Biochemist: The target is a DUF5615 domain-containing protein from Rhizobium rhizogenes: MKLLVDECLSPQLAQRARDAGFGESSHVTWMNKAGWKDWELKGFILEGDWTFVTINSVDFRGPRSNPGSSGEYAGVDLHAGLICFNAPDGIRRDAQLEMLDAAIQIIEEHGGEIINMLIEVTLEDDGIEAQIFSLPPQELD

The starting design is a 67-residue minibinder: MMKMKFLKNGSLYIYLENKEGKEMNVYVERDDGDVDVFTMHDGEMTYFSMPRKDLKEFIESVREEFQ

Structure prediction before any mutation:
């Protein structure tokens, strides 16, 4: 499993993921994809089987109340996982690292893969909360 | 070749490529009056933190050298 960190998150997150055992993890700027439109980046993400980490969550996940109803992952039947940070604008690198650590803990509890899963990581006044869901929402039909 | 972009989060991204095709990716963040510079080159990331004023002085010195 390999994490790709979005350009608006610190490159140190990609190194943290490497240090945590995901040695092929990278940052969008290291892949020569800086400034790409979301739809272009989605194509790269899906073709490479990247687990994507973003704080631009609405653009990829759609509305938090109805994940997958819109955004770049709408209509995607197979992906290697999406990690959405939900936080105020301008969060510091230390908070970003704590949020990533919470997501990695869930990944490890899930056996080291999150195929067709969404991890929501939320920064609140009283701490960081992380939950995992199916994306697309679980409908075994 | 050099490309440069200010990102929405206020960070500066710089891409450099020399004439042999070697690449360097530089990501400049701010952290409480400091500037953190992340450099990816040859598959290794390094990072360096310095006061904002020191980076400004370095840039001015380099610019003057190219006069």
């Amino acid at each position: 499993m390999k994490l790709l960190v979005d350009e608006c998150l610190s490159p140190q997150l990609a190194q943290r993921a490497r240090d945590a055992g995901f040695g092929e993890s990278s940052h969008v700027t290291w892949m020569n994809k800086a400034g790409w439109k979301d739809w272009e980046l989605k194509g790269f993400i899906l073709e490479g089987d990247w687990t994507f980490v973003t704080i631009n969550s609405v653009d990829f996940r759609g509305p938090r109340s109805n994940p997958g109803s819109s955004g770049e992952y709408a209509g995607v039947d197979l992906h290697a996982g999406l990690i959405c940070f939900n936080a105020p604008d301008g969060i510091r690198r230390d908070a970003q690292l704590e949020m990533l650590d919470a997501a990695i803990q869930i990944i490890e509890e899930h056996g080291g893969e999150i195929i067709n899963m969404l991890i929501e990581v939320t920064l609140e006044d009283d701490g960081i909360e992380a939950q995992i869901f199916s994306l697309p929402p679980q409908e075994l039909d | 070749m050099m490309k440069m972009k200010f990102l929405k989060n206020g960070s500066l991204y710089i891409y450099l490529e020399n004439k042999e095709g070697k690449e360097m990716n530089v990501y400049v963040e701010r952290d409480d009056g400091d500037v953190d510079v992340f450099t990816m080159h040859d598959g290794e990331m390094t990072y360096f933190s310095m006061p904002r004023k020191d980076l400004k002085e370095f840039i001015e010195s380099v610019r003057e050298e190219f006069q």

How does it sit?

Structural biologist: Every structure and outcome here is computed, not measured. The binder lays a five-stranded sheet against the target. Its N9, Y13 and Y27 hydrogen-bond to the target's backbone, F38, M40 and M45 cover the patch around target P11 and W30, and E29, D31 and D36 form salt bridges with target R93. Each trial alters the best design so far, the template.

Biochemist: Does Y15→F/N25→K/E29→L/D36→E make it bind better?

Structural biologist: No, predicted binding is worse, with no reliable placement. E29 bonds to target S10 and R93 in the template, and leucine can replace neither polar link, though any of the four swaps could contribute.

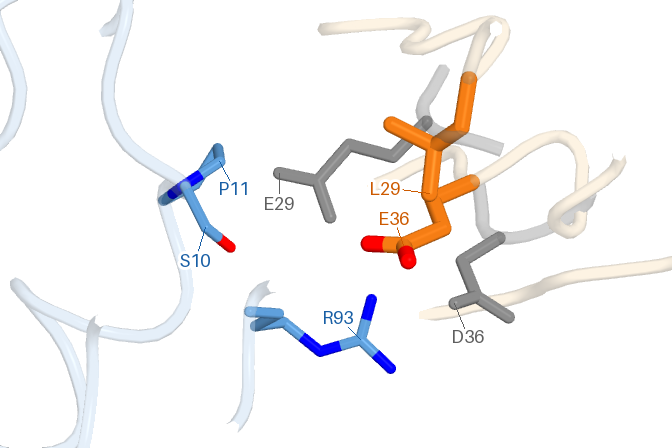
E29→L/D36→E laid onto the template's pose near target S10, P11 and R93, with old side chains gray, new ones orange and target residues blue. In every panel, a dashed line is a polar contact in that particular model; the text goes by what most predictions agree on, which may be fewer bonds.

Biochemist: How would N9→D/M45→L change engagement?

Structural biologist: It weakens predicted engagement and leaves the pose uncertain. Aspartate lacks the amide donor that N9 may offer the backbone of target C8, and branched leucine may fit target P11, Q15 and W30 less well than flexible methionine.

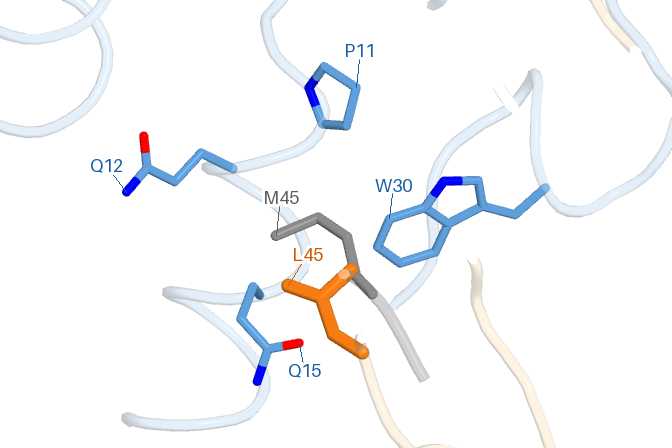
M45→L laid onto the template's pose near target P11, Q12, Q15 and W30.

Biochemist: What does N25→H/R52→E do to affinity?

Structural biologist: It raises predicted affinity and becomes the template. Histidine keeps asparagine's contact with target W30 and adds a hydrogen bond to the backbone of target T29. That is a plausible cause, although the helix swap at 52, away from the interface, may contribute.

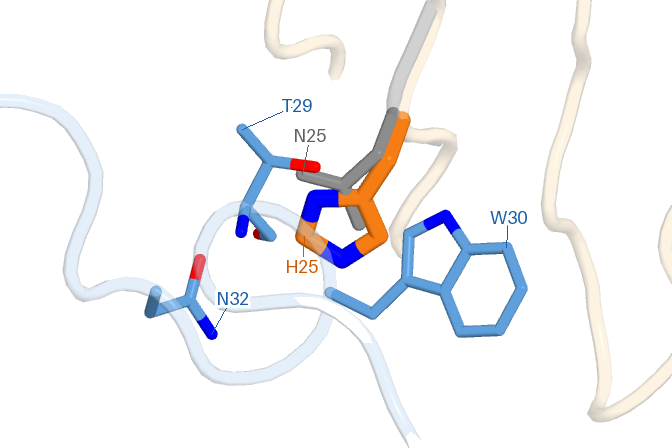
N25→H beside target T29, W30 and N32.

Biochemist: Does K5→M/S11→A still hold on as well?

Structural biologist: Yes, even better in the prediction, so both swaps stay. K5's hydrogen bond to the backbone of target A34 gives way to methionine lying against target A34 and G35, a small patch that may suit an uncharged chain. Binder position 11 makes no lasting contact, and E29 loses its bond to target S10.

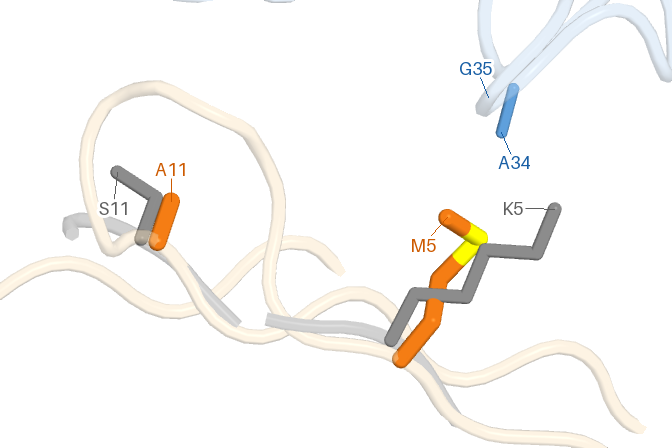
K5→M/S11→A with target A34 and G35.

Biochemist: Does Y27→F/D31→Y/M40→L improve binding?

Structural biologist: No, predicted binding is far worse, and the pose is unresolved. The swaps remove Y27's hydroxyl, bonded to the backbone of target E7, and D31's charge, now paired with target R92, while reshaping the contact with target W30. Their effects can't be separated.

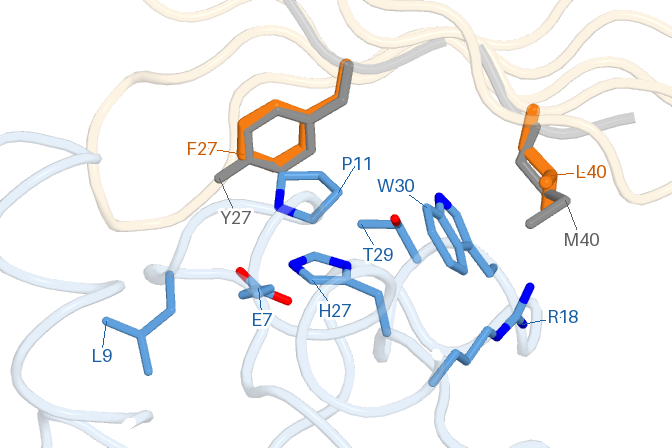
Y27→F/M40→L near target E7, P11, H27, T29 and W30.

Biochemist: How would M5→N/M40→G/M45→W affect engagement?

Structural biologist: Modelled engagement weakens sharply, with no dependable pose. All three methionines rest on the target, M40 and M45 against its W30. Asparagine adds polarity, glycine probably leaves a gap, and tryptophan may crowd the patch.

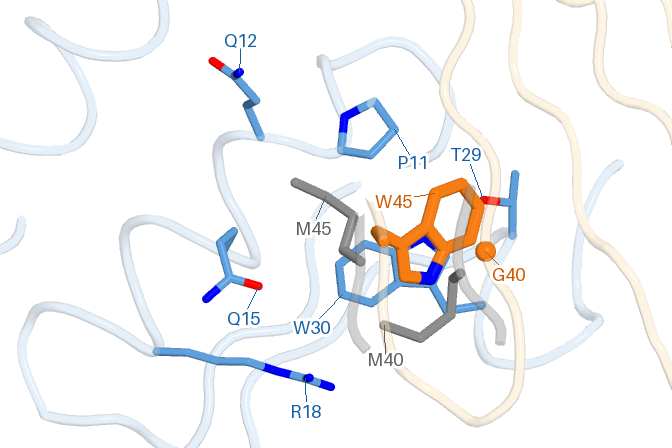
M45→W/M40→G near target P11, Q15 and W30.

Biochemist: What happens to affinity with K8→P/Y47→L/E65→D?

Structural biologist: Predicted affinity falls steeply. In the template, K8 touches target C8, Y47 hydrogen-bonds to target R93, and E65 has no regular partner. The variant can't be placed reliably, so the cause stays open.

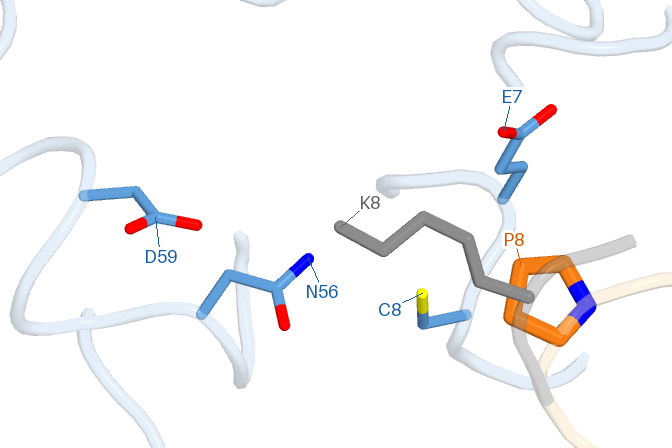
K8→P near target E7, C8, N56 and D59.

Biochemist: Does H25→T/Y47→E hold on as well as the template?

Structural biologist: No, it is predicted to hold less well. E47 gains a bond to target Q12 and a salt bridge with target R93. However, the shorter T25 hardly reaches target T29 and W30, and E23 loses its bond to target N32. Those losses may outweigh the gains.

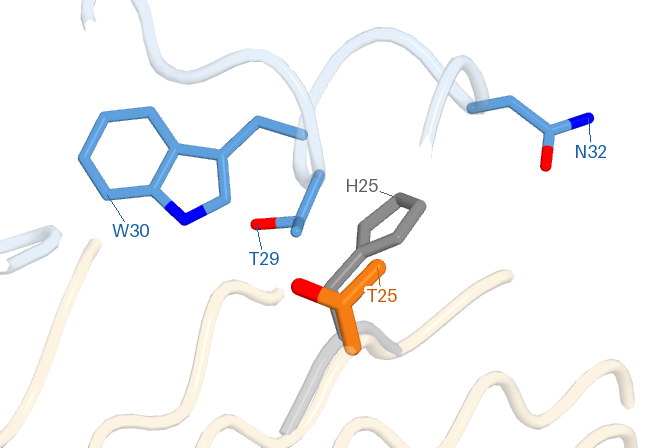
H25→T beside target T29, W30 and N32.

Biochemist: Is binding better with L7→N/E29→D/D31→N/Y47→E?

Structural biologist: No, computed binding is worse. N7 gains a bond to the backbone of target E7, and E47 pairs with target R93. But shortening E29 and neutralizing D31 remove their salt bridges with target R93 and R92, which may cost more.

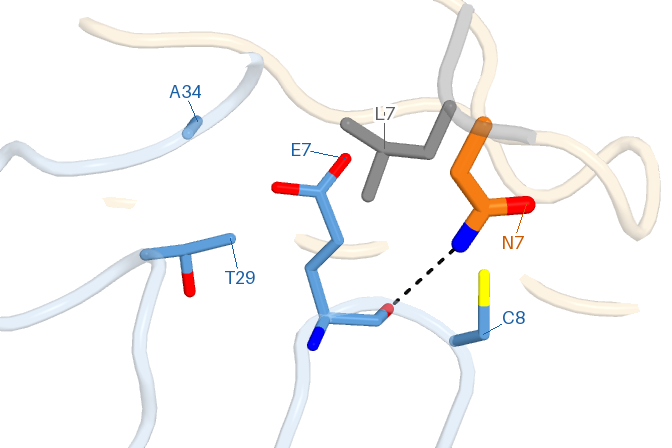
L7→N near target E7, C8, T29 and A34.

Biochemist: How would K8→S/E20→K/K22→E/F48→V change engagement?

Structural biologist: It greatly weakens predicted engagement. Serine only grazes target C8, where lysine rests, and Y47 stops leaning on target R93. The other swapped positions make no consistent contact, so the interface hardly explains so large a drop.

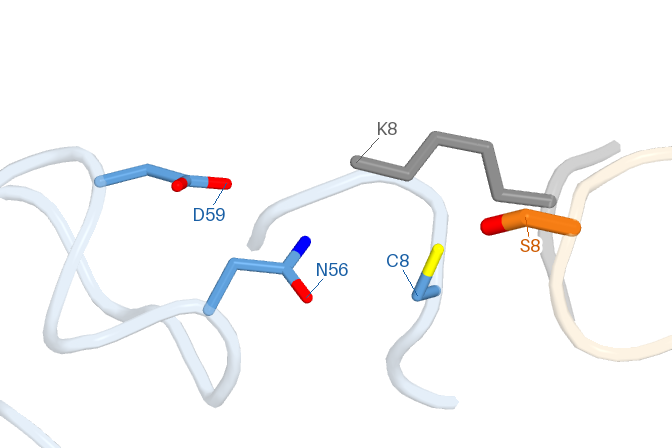
K8→S near target C8, N56 and D59.

Biochemist: What does N9→Y/H25→R do to affinity?

Structural biologist: It sharply reduces predicted affinity, leaving no trustworthy pose. N9 and H25 bond to the target's backbone at C8 and T29, and longer side chains probably can't reproduce that geometry.

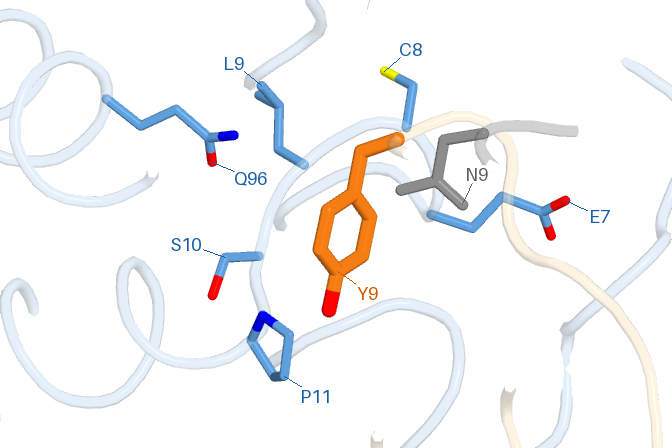
N9→Y near target E7, C8, L9 and S10.

Biochemist: Does K8→P/Y27→H/E44→V/V62→T keep its hold?

Structural biologist: Yes, its predicted hold improves, making it the template. P8 touches target E7 as well as C8 and may stiffen the loop, so proline there isn't always harmful. Binder H27 keeps only tyrosine's contact with target P11, while E29 regains target S10. Positions 44 and 62 stay off the interface, and no single swap can take the credit.

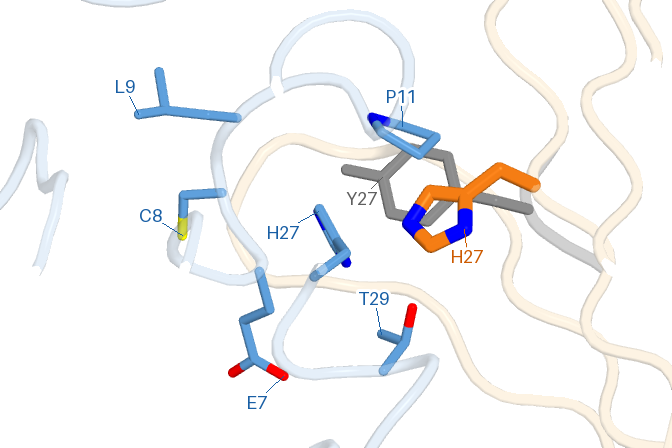
Binder Y27→H near target E7, P11, H27 and T29.

Biochemist: Does N9→F/E23→S/H27→W bind better?

Structural biologist: No, modelled binding is far worse, with the placement uncertain. Phenylalanine can't make N9's bond to target C8, serine may fall short of target N32, and tryptophan may be too bulky beside target P11.

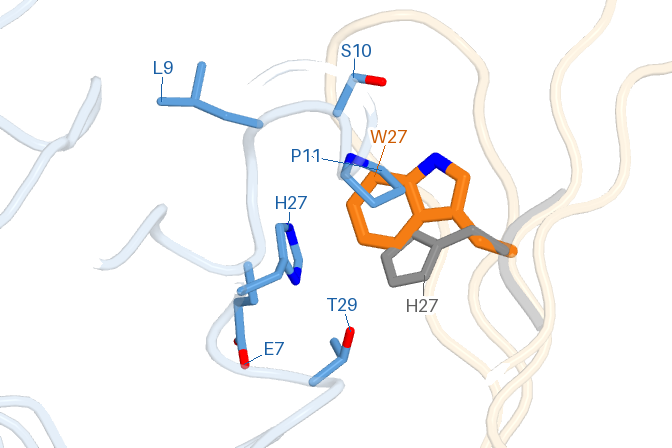
Binder H27→W near target E7, P11, H27 and T29.

Biochemist: How would Y13→E/E23→Y/Y47→W alter engagement?

Structural biologist: Predicted engagement is much weaker. E13 still touches target T29 but loses tyrosine's backbone bond there and its contact with target A34. Y23 drops the bond to target N32. New contacts, including W47 against target Q12, apparently don't compensate.

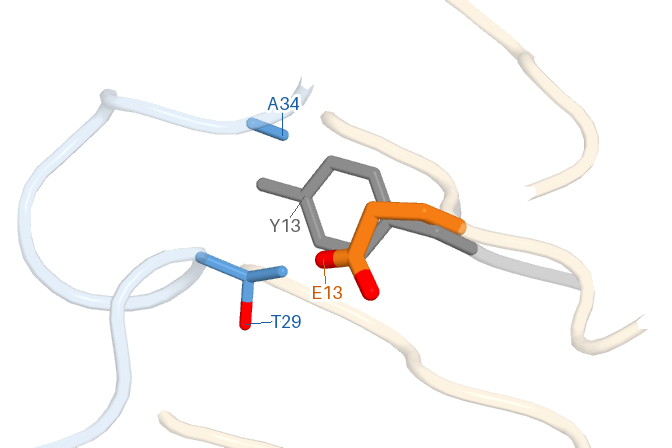
Y13→E beside target T29 and A34.

Biochemist: What does E20→K/H27→Y do to affinity?

Structural biologist: It reduces predicted affinity, even though Y27 recovers its bond to the backbone of target E7 and its contacts with target H27 and T29. P8 slips off target E7, and K20 has no partner. The contacts don't clearly explain this result.

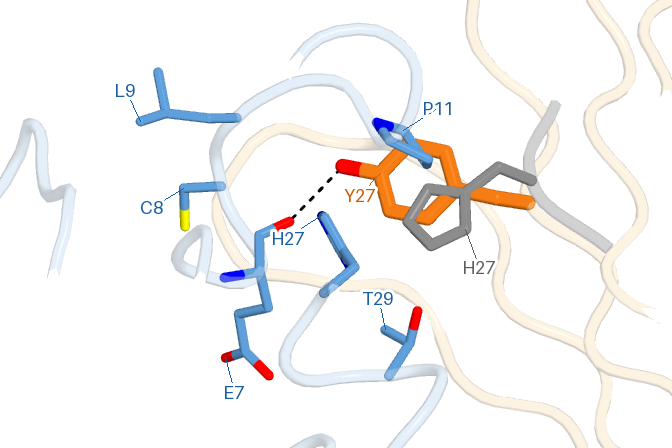
Binder H27→Y near target E7, P11, H27 and T29.

Biochemist: Does H27→Y/H41→Y/Y47→L hold on as well?

Structural biologist: Yes, it is predicted to hold better, and becomes the template. Y27 recovers the same contacts, and H25 now also lies against target T29. Y41 is off the interface, and L47 only brushes target Q12 and R93. Since H27→Y appears in both trials, the accompanying swaps presumably make the difference.

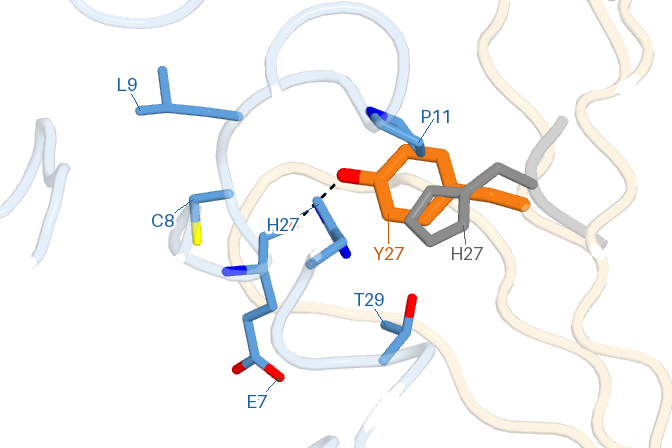
Binder H27→Y with target E7, C8, L9, P11, H27 and T29.

Biochemist: Does L7→Q/P8→E/E29→W/G43→A improve binding?

Structural biologist: No, predicted binding is far worse, without a settled pose. Tryptophan removes the acid that serves target S10 and R93, while E8 could be repelled by target E7, where L7 normally rests.

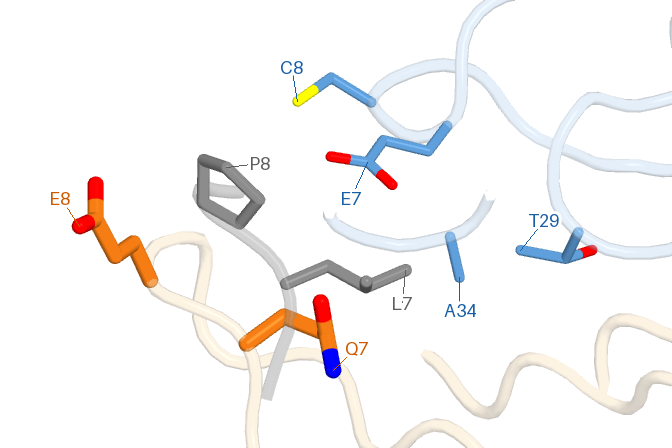
L7→Q/P8→E laid onto the template's pose near target E7, C8, T29 and A34.

Biochemist: How would Y15→F/F38→Y/M40→L change engagement?

Structural biologist: It weakens computed engagement. Y38 hydrogen-bonds to target S10 and R93, but E29 loses its bond to that serine, suggesting competition, and H25 packs less against target T29. L40 still meets target W30, and position 15 stays marginal.

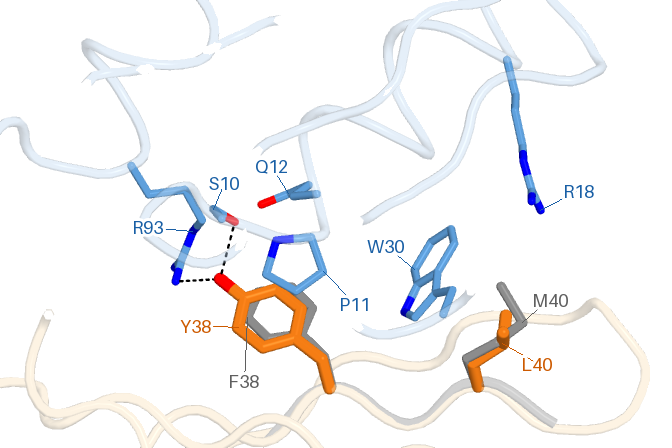
F38→Y/M40→L near target S10, P11, W30 and R93.

Biochemist: What happens to affinity with L7→I/Y27→R?

Structural biologist: Predicted affinity drops greatly. I7 adds contact with target C8, and arginine bonds to the target's backbone at E7, C8 and L9. Yet tyrosine's packing against target H27 and T29 disappears, and H25, E29 and F38 lose contacts too. Burying a charge may cost more than those bonds repay.

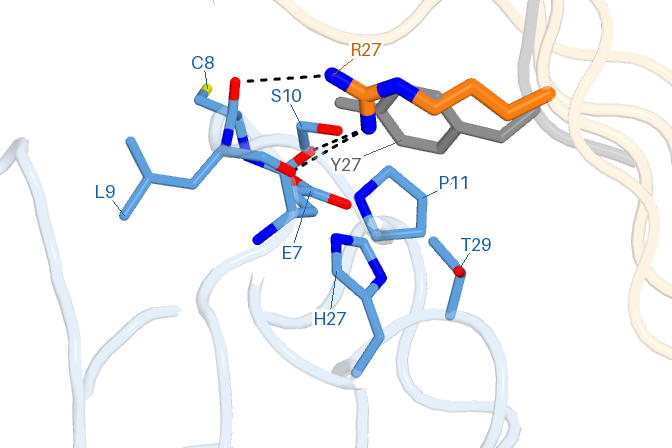
Binder Y27→R near target E7, C8, L9 and P11.

Biochemist: Which design comes out best?

Structural biologist: The template produced by H27→Y/H41→Y/Y47→L: MMKMMFLPNGALYIYLENKEGKEMHVYVERDDGDVDVFTMYDGVMTLFSMPEKDLKEFIESTREEFQ

Relative to the start, it carries K5→M/K8→P/S11→A/N25→H/H41→Y/E44→V/Y47→L/R52→E/V62→T. It is predicted to bind far better, with a confidently modelled interface.

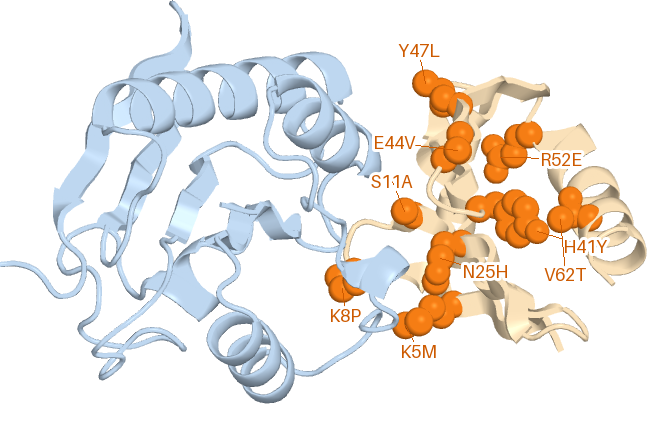
The final complex, with the target pale blue, the binder pale orange and side chains that differ from the start as orange spheres.

Biochemist: What does this target want from a binder?

Structural biologist: The predictions favor uncharged side chains that reach its exposed backbone: binder N9 to target C8, Y13 and H25 to target T29, and Y27 to target E7, although histidine is tolerated at 27. They favor nonpolar packing alongside, with M5, L7 and P8 against target A34, E7 and C8, and F38, M40 and M45 across target P11 and W30. Acids complete the interface, with E29 and D36 pairing with target R93 and E23 bonding to target N32.

They disfavor designs with aromatics at binder position 9, charges at 13, 25 or 27, or replacements for E29, M40 or M45, and extra hydrogen bonds don't reliably make up for lost packing. Every trial combines swaps, so these preferences remain inferences.